Researcher: The site on this target, a bacterial dinitrogenase iron-molybdenum cofactor biosynthesis domain-containing protein, mixes greasy isoleucines and methionines with charged side chains. A binder has to cover the former without stranding the latter away from water or a partner.

The target sequence is: MKILITTQRDFIAQRFDLTAEVVIVTVENGEPVGKPRAIIMDRPSPEDLCNMIIEENIATVICGGIEDRHYQFLTWKKIQVIDYVIGDYESALKKAIAGKLSPGDLLPLTRSDLSL

The starting binder, a nanobody, is: EVQLLESGGGEVQPGGSLRLSCAASGFTFSDYIMSWYRQAPGKQREWVSTITTSGSTYYAESVKGRFTISRDNAKNTLYLQMSSLRAEDTAVYYCAKAKSTYIIDLDDPEEYDYWGQGTLVTVKP

Modeller: Numbering runs sequentially along each chain, not by an antibody scheme. Every structure and effect on binding here is a computed prediction, not a measurement.

Researcher: Binder L106 makes a backbone hydrogen bond with target A38 and rests against target I40. Suppose L106I is introduced. What happens to binding?

Modeller: It probably weakens greatly, and no reliable bound arrangement emerges. Isoleucine branches closer to the backbone, which this starting loop may accommodate poorly.

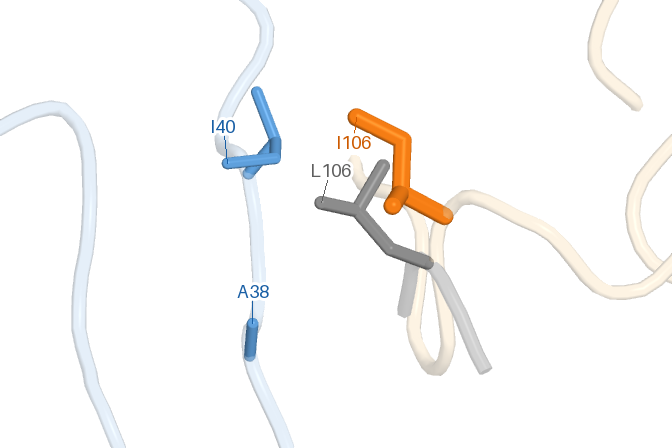
L106I beside target A38 and I40, with the old side chain gray, the new one orange and target residues blue. Here and below, any dashes link polar atoms that lie close in one sampled model; the text goes by what most predictions agree on, which may be fewer bonds.

Researcher: Binder S54 hydrogen-bonds to target D42, while binder Y102 pairs with the D42 backbone and touches target R43. Does S54M+Y102F retain, exceed or fall short of the starting binding?

Modeller: It is predicted to fall far short, with no dependable pose. Methionine cannot replace serine's hydroxyl bond, but either mutation could be responsible.

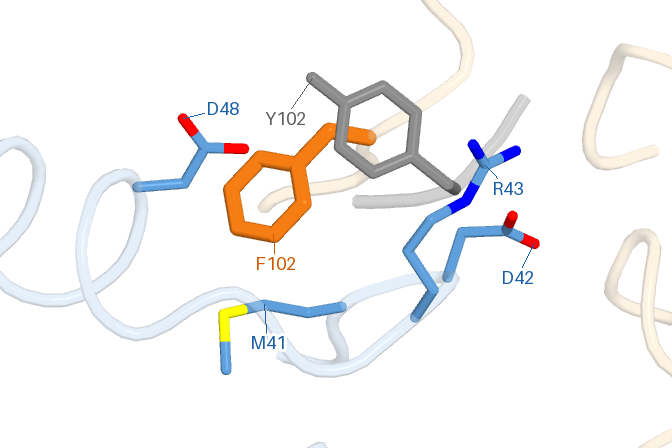
Y102F with target M41, D42, R43 and D48.

Researcher: Binder S56 only grazes target D42, and binder L106 contacts target A38 and I40. Is binding enhanced by S56T+L106A?

Modeller: No, predicted binding is sharply diminished, and the binder's placement is uncertain. Alanine may be too short to cover target I40, though its effect is not isolated.

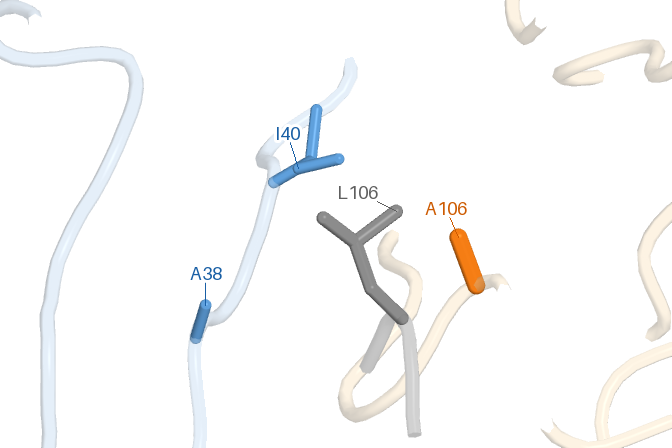
L106A with target A38 and I40.

Researcher: Binder D105 forms a salt bridge with target R37 and touches target I39, while binder S54 and Y102 hold target D42. What would S54E+Y102F+D105G do?

Modeller: Binding would probably weaken greatly, and no convincing complex forms. Glutamate may repel target D42, and glycine may loosen the loop. The start remains the best design so far.

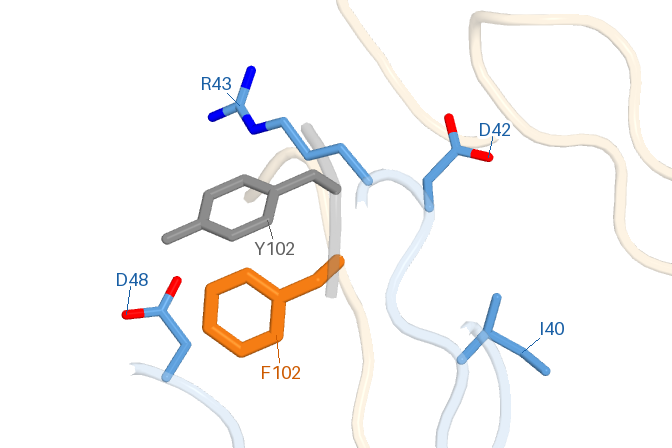
Y102F, with the variant laid onto the earlier design's pose, beside target I40, D42, R43 and D48.

Researcher: Binder T53 hydrogen-bonds to target D42, binder Y102 contacts target D42 and R43, and binder I103 touches target M41. How does T53S+Y102N+I103Y compare with the start?

Modeller: Its predicted binding exceeds the start's, so these mutations carry forward. Binder S53 bonds to target D42 and R43, N102 keeps the backbone pairing, and Y103 spreads across target I39, M41 and M52. Binder I33 and Y58 gain contacts with target D42 and E21 respectively, while some hydrogen bonds to D42 are lost or rearranged. The ring's broader hydrophobic cover plausibly helps, but credit belongs to the set.

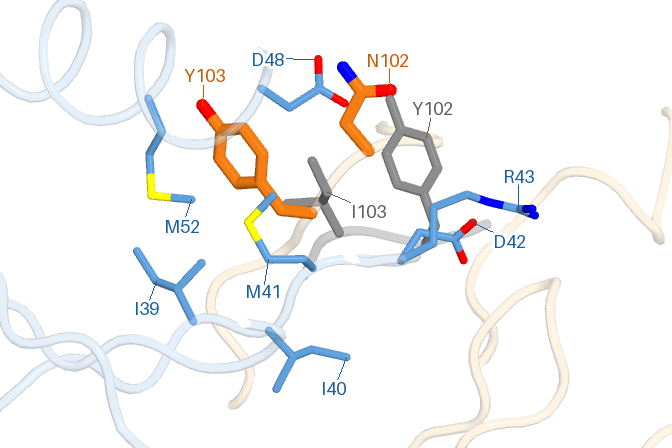
I103Y and Y102N with target I39, I40, M41, D42, R43, D48 and M52.

Researcher: Binder S100 has no lasting target contact, and binder I104 meets target I40 through both backbone and side chain. Does S100I+I104V enhance binding?

Modeller: Yes, in the prediction, and both mutations stay. V104 keeps only the backbone bond, while binder D107 gains a salt bridge with target K35 and a hydrogen bond to target A38. A smaller residue at 104 may let the loop settle better along the target strand.

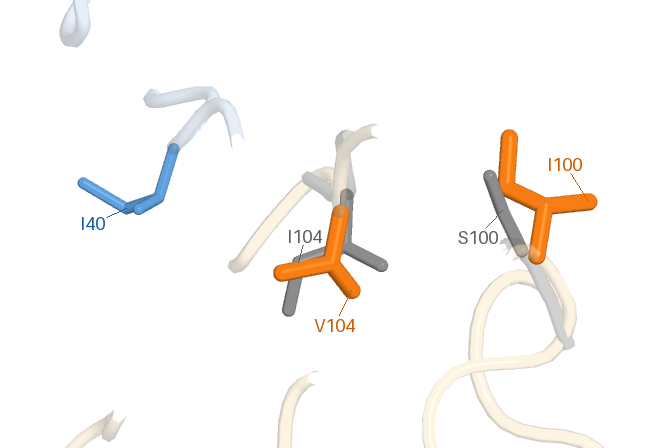
I104V and S100I with target I40.

Researcher: Binder L106 now lies against target A38 and I40, still bonded to the A38 backbone. Suppose L106I is introduced here?

Modeller: Binding likely improves, making this the best design so far. I106 keeps the same contacts, and binder N102 gains a hydrogen bond to target D48. The same mutation is damaging in the starting design, so its effect apparently depends on the surrounding residues.

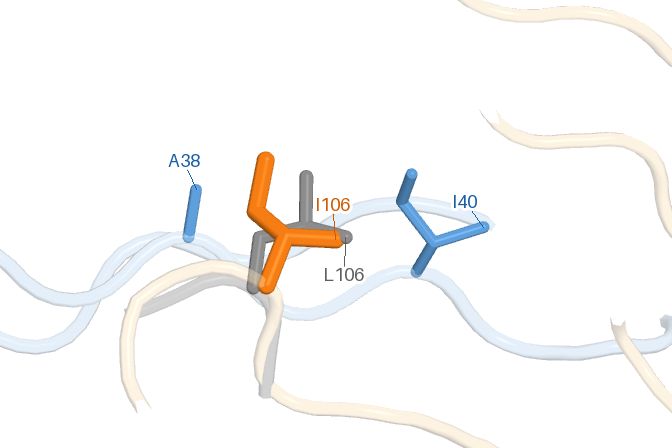
L106I with target A38 and I40.

Researcher: Binder S53 bonds to target D42 and R43, binder S54 skims D42, and binder D107 engages target K35, R37 and A38. Does S53N+S54Q+D107I match, exceed or trail the best design so far?

Modeller: It trails far behind in predicted binding. Q54 touches target D42, but N53 keeps only its backbone bond, and I107 merely brushes target P36. Losing contacts in two loops at once may be the cost.

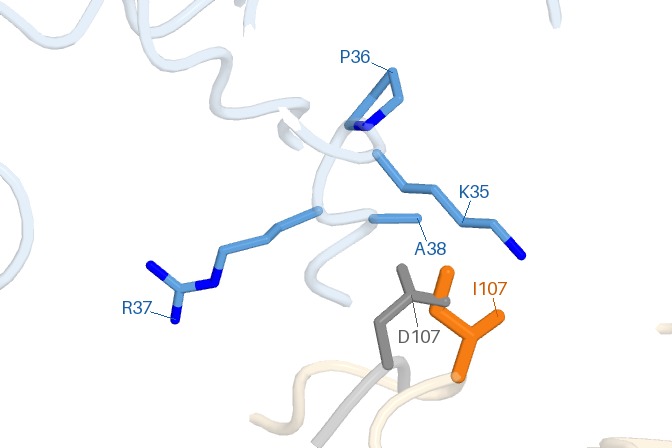
D107I with target K35, P36, R37 and A38.

Researcher: Starting from those same contacts of binder S53 and D107, is binding enhanced by S53R+D107Y?

Modeller: No, it is predicted to diminish. Y107 rests on target A38, and binder E111 gains a salt bridge with target R37. R53 pairs with target D42 but also approaches the positive target R43, and that repulsion may offset the gains.

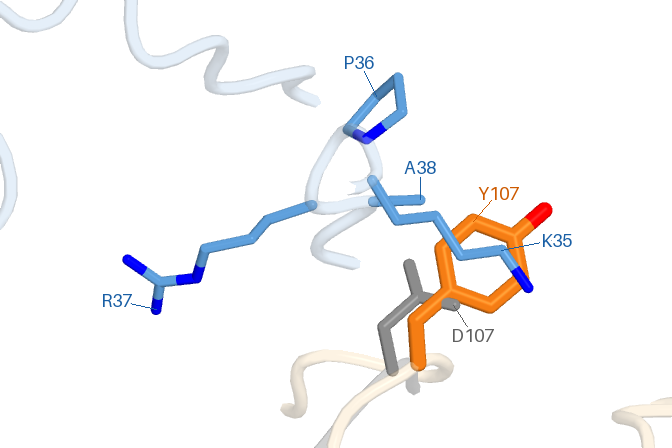
D107Y with target K35, P36, R37 and A38.

Researcher: Binder Y58 leans on target E21 and I40. What would happen with Y58F?

Modeller: Probably little change at all, so tyrosine stays. Phenylalanine keeps both contacts, suggesting that the ring matters more than the hydroxyl.

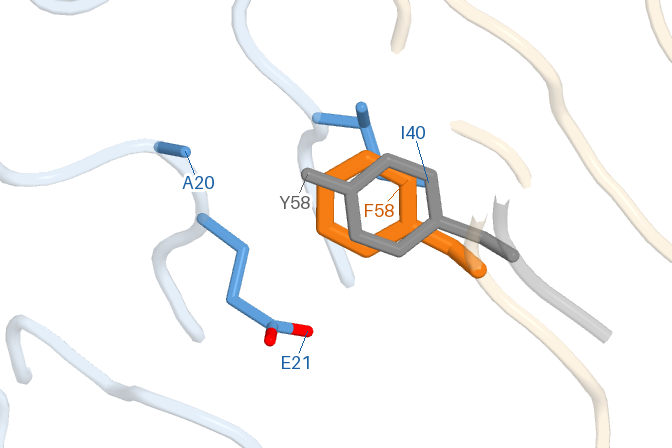
Y58F with target A20, E21 and I40.

Researcher: Binder D31 makes no consistent target contact, while binder D107 holds target K35, R37 and A38. Does D31S+D107L retain, exceed or fall short of the current binding?

Modeller: It is predicted to exceed it, and both mutations carry forward. L107 gives up the K35 salt bridge and packs against target A38. Binder D105 gains packing against target R37 and a hydrogen bond to the A38 backbone, and binder E111 forms a salt bridge with R37. This reorganization may repay the lost bonds, though D31S could contribute too.

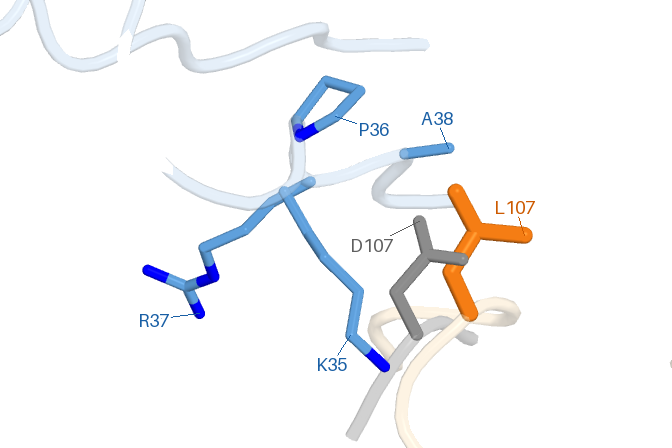
D107L with target K35, P36, R37 and A38.

Researcher: Binder V104 pairs with the backbone of target I40. Is binding enhanced by going back with V104I?

Modeller: No, predicted binding drops steeply. The pairing survives, but binder D105 loses its bond to target A38. One extra carbon seems enough to disturb the loop's seating, which supports a role for valine in the earlier gain.

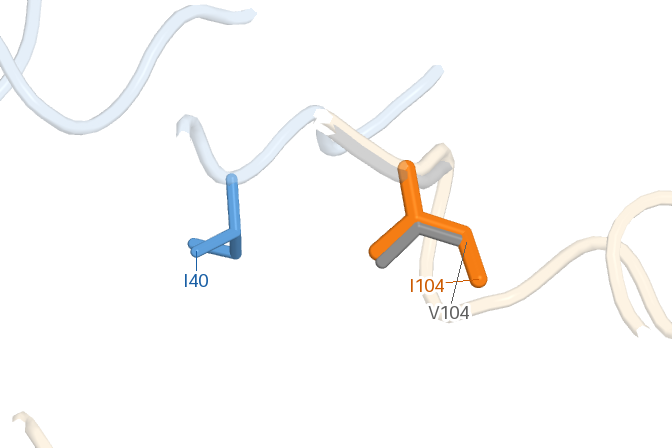
V104I with target I40.

Researcher: Binder T101 hardly reaches target D42, binder Y103 covers target I39, M41 and M52, and binder V104 pairs with target I40. Suppose T101S+Y103L+V104L is introduced?

Modeller: Binding probably weakens greatly. L103 reaches only target I39, and binder D105, L107 and E111 each lose a contact. Reduced hydrophobic cover and extra bulk at 104 are both plausible causes.

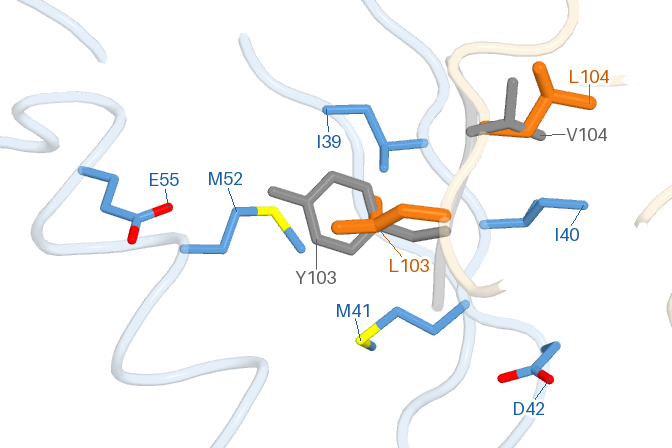
Y103L and V104L with target I39, I40, M41, D42, M52 and E55.

Researcher: Binder Y58 touches target E21 and I40, and binder V104 bonds to the I40 backbone. Where does Y58M+V104I stand against the best design so far?

Modeller: Far short in predicted binding. Both positions keep their contacts, but binder D105 loses its bond to target A38, and binder E111 its bridge to target R37. V104I is damaging alone, so this says little about methionine.

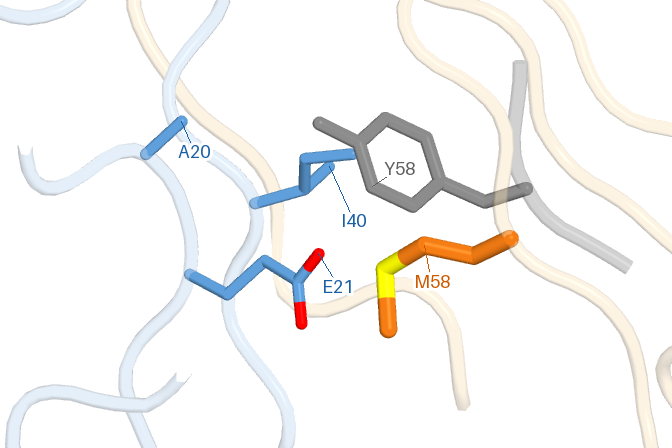
Y58M with target A20, E21 and I40.

Researcher: Binder S53 hydrogen-bonds to target D42 and R43. Does S53N alone enhance binding?

Modeller: No, it is expected to diminish. N53 touches target D42 without those bonds, and new bonds from binder T52 and S54 apparently do not compensate. A small hydroxyl seems to fit this charged pair better than a longer amide.

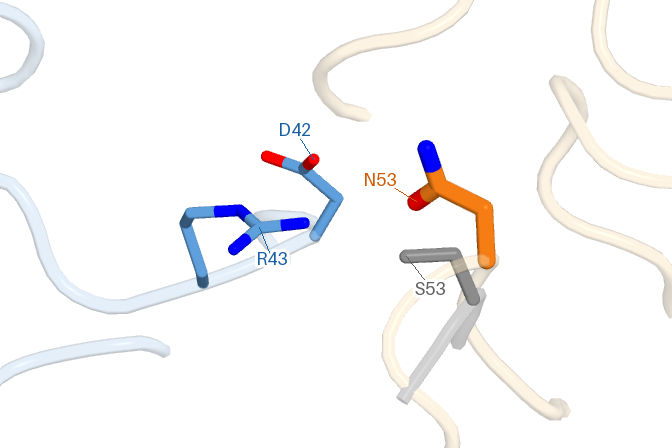
S53N with target D42 and R43.

Researcher: Binder I33 sits against target D42, and binder D105 holds target R37 and A38. What would I33W+D105P do?

Modeller: It would probably weaken binding severely, leaving no trustworthy pose. Tryptophan may crowd target D42, while proline removes a charge and restricts the backbone in the pairing segment. Either could suffice.

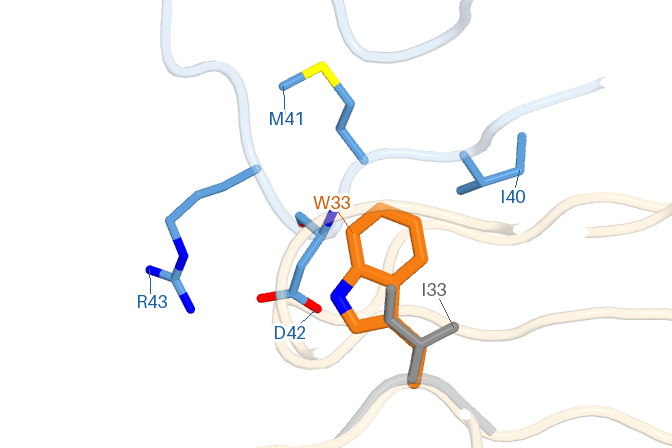
I33W, with the variant laid onto the earlier design's pose, beside target I40, M41, D42 and R43.

Researcher: Binder Y58 contacts target E21 and I40, and binder D105 bonds to target R37 and A38. Does Y58K+D105L retain, exceed or fall short of the current binding?

Modeller: It is predicted to fall far short. K58 gains a salt bridge with target E21 but leaves I40. L105 packs against target R37 and I39, and R37 loses its salt bridges to the binder. The new charge pair probably cannot repay those losses.

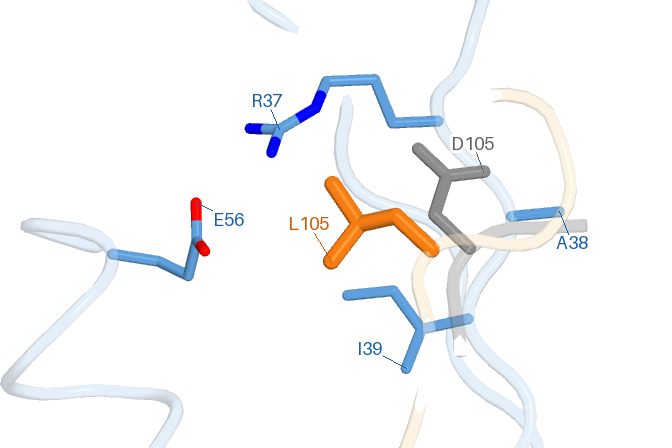
D105L with target R37, A38, I39 and E56.

Researcher: Binder I33 rests against target D42. Is binding enhanced by I33G?

Modeller: No, modelled binding is greatly diminished. G33 loses the contact, binder T52 stops packing against target D42, and binder D105 and E111 each lose a bond. Isoleucine may brace the wider interface.

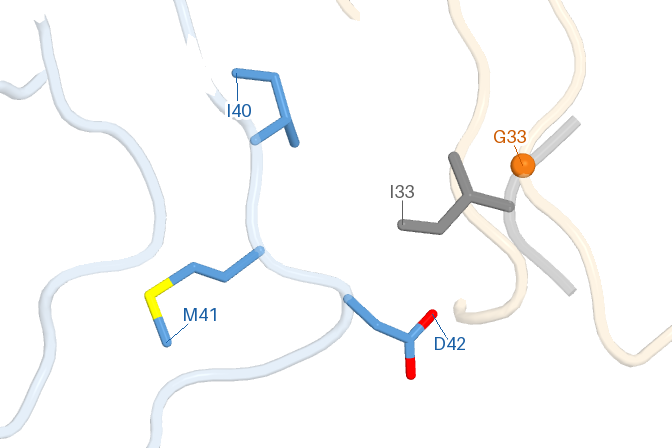
I33G with target I40, M41 and D42.

Researcher: Which design is best overall?

Modeller: The one carrying D31S+T53S+S100I+Y102N+I103Y+I104V+L106I+D107L. Its predicted binding is far better than the start's, and its interface is modelled with confidence.

Its sequence is: EVQLLESGGGEVQPGGSLRLSCAASGFTFSSYIMSWYRQAPGKQREWVSTITSSGSTYYAESVKGRFTISRDNAKNTLYLQMSSLRAEDTAVYYCAKAKITNYVDILDPEEYDYWGQGTLVTVKP

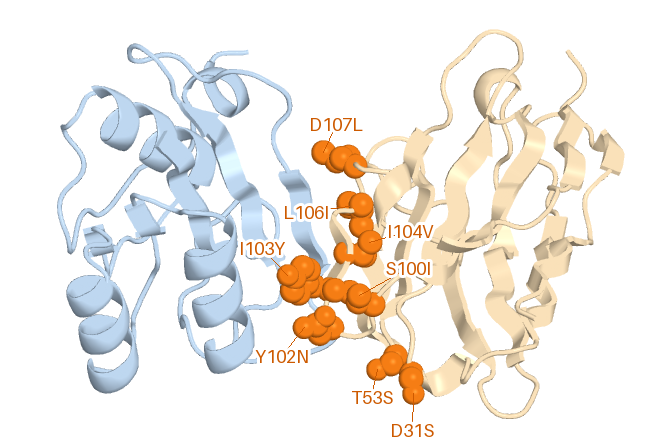
The whole final complex, with the target pale blue, the binder pale orange and side chains that differ from the start as orange spheres.

Researcher: What does this target want from a binder?

Modeller: The predictions favor a CDR3 loop whose backbone at 102, 104 and 106 pairs with target D42, I40 and A38. Along it, they favor tyrosine at 103 over target I39, M41 and M52, a compact valine at 104, and acids at 105 and 111 facing target R37. Isoleucine at binder 106 helps only in the remodelled design, and support for binder N102, Y103 and L107 comes from combined mutations.

Elsewhere on the binder, they favor a small hydroxyl at 53 for target D42 and R43, isoleucine at 33 against D42, and an aromatic ring at 58 over target E21 and I40. They argue against enlarging binder 53 or 104, stripping the side chain from 33 and, less certainly, removing the acid at 105.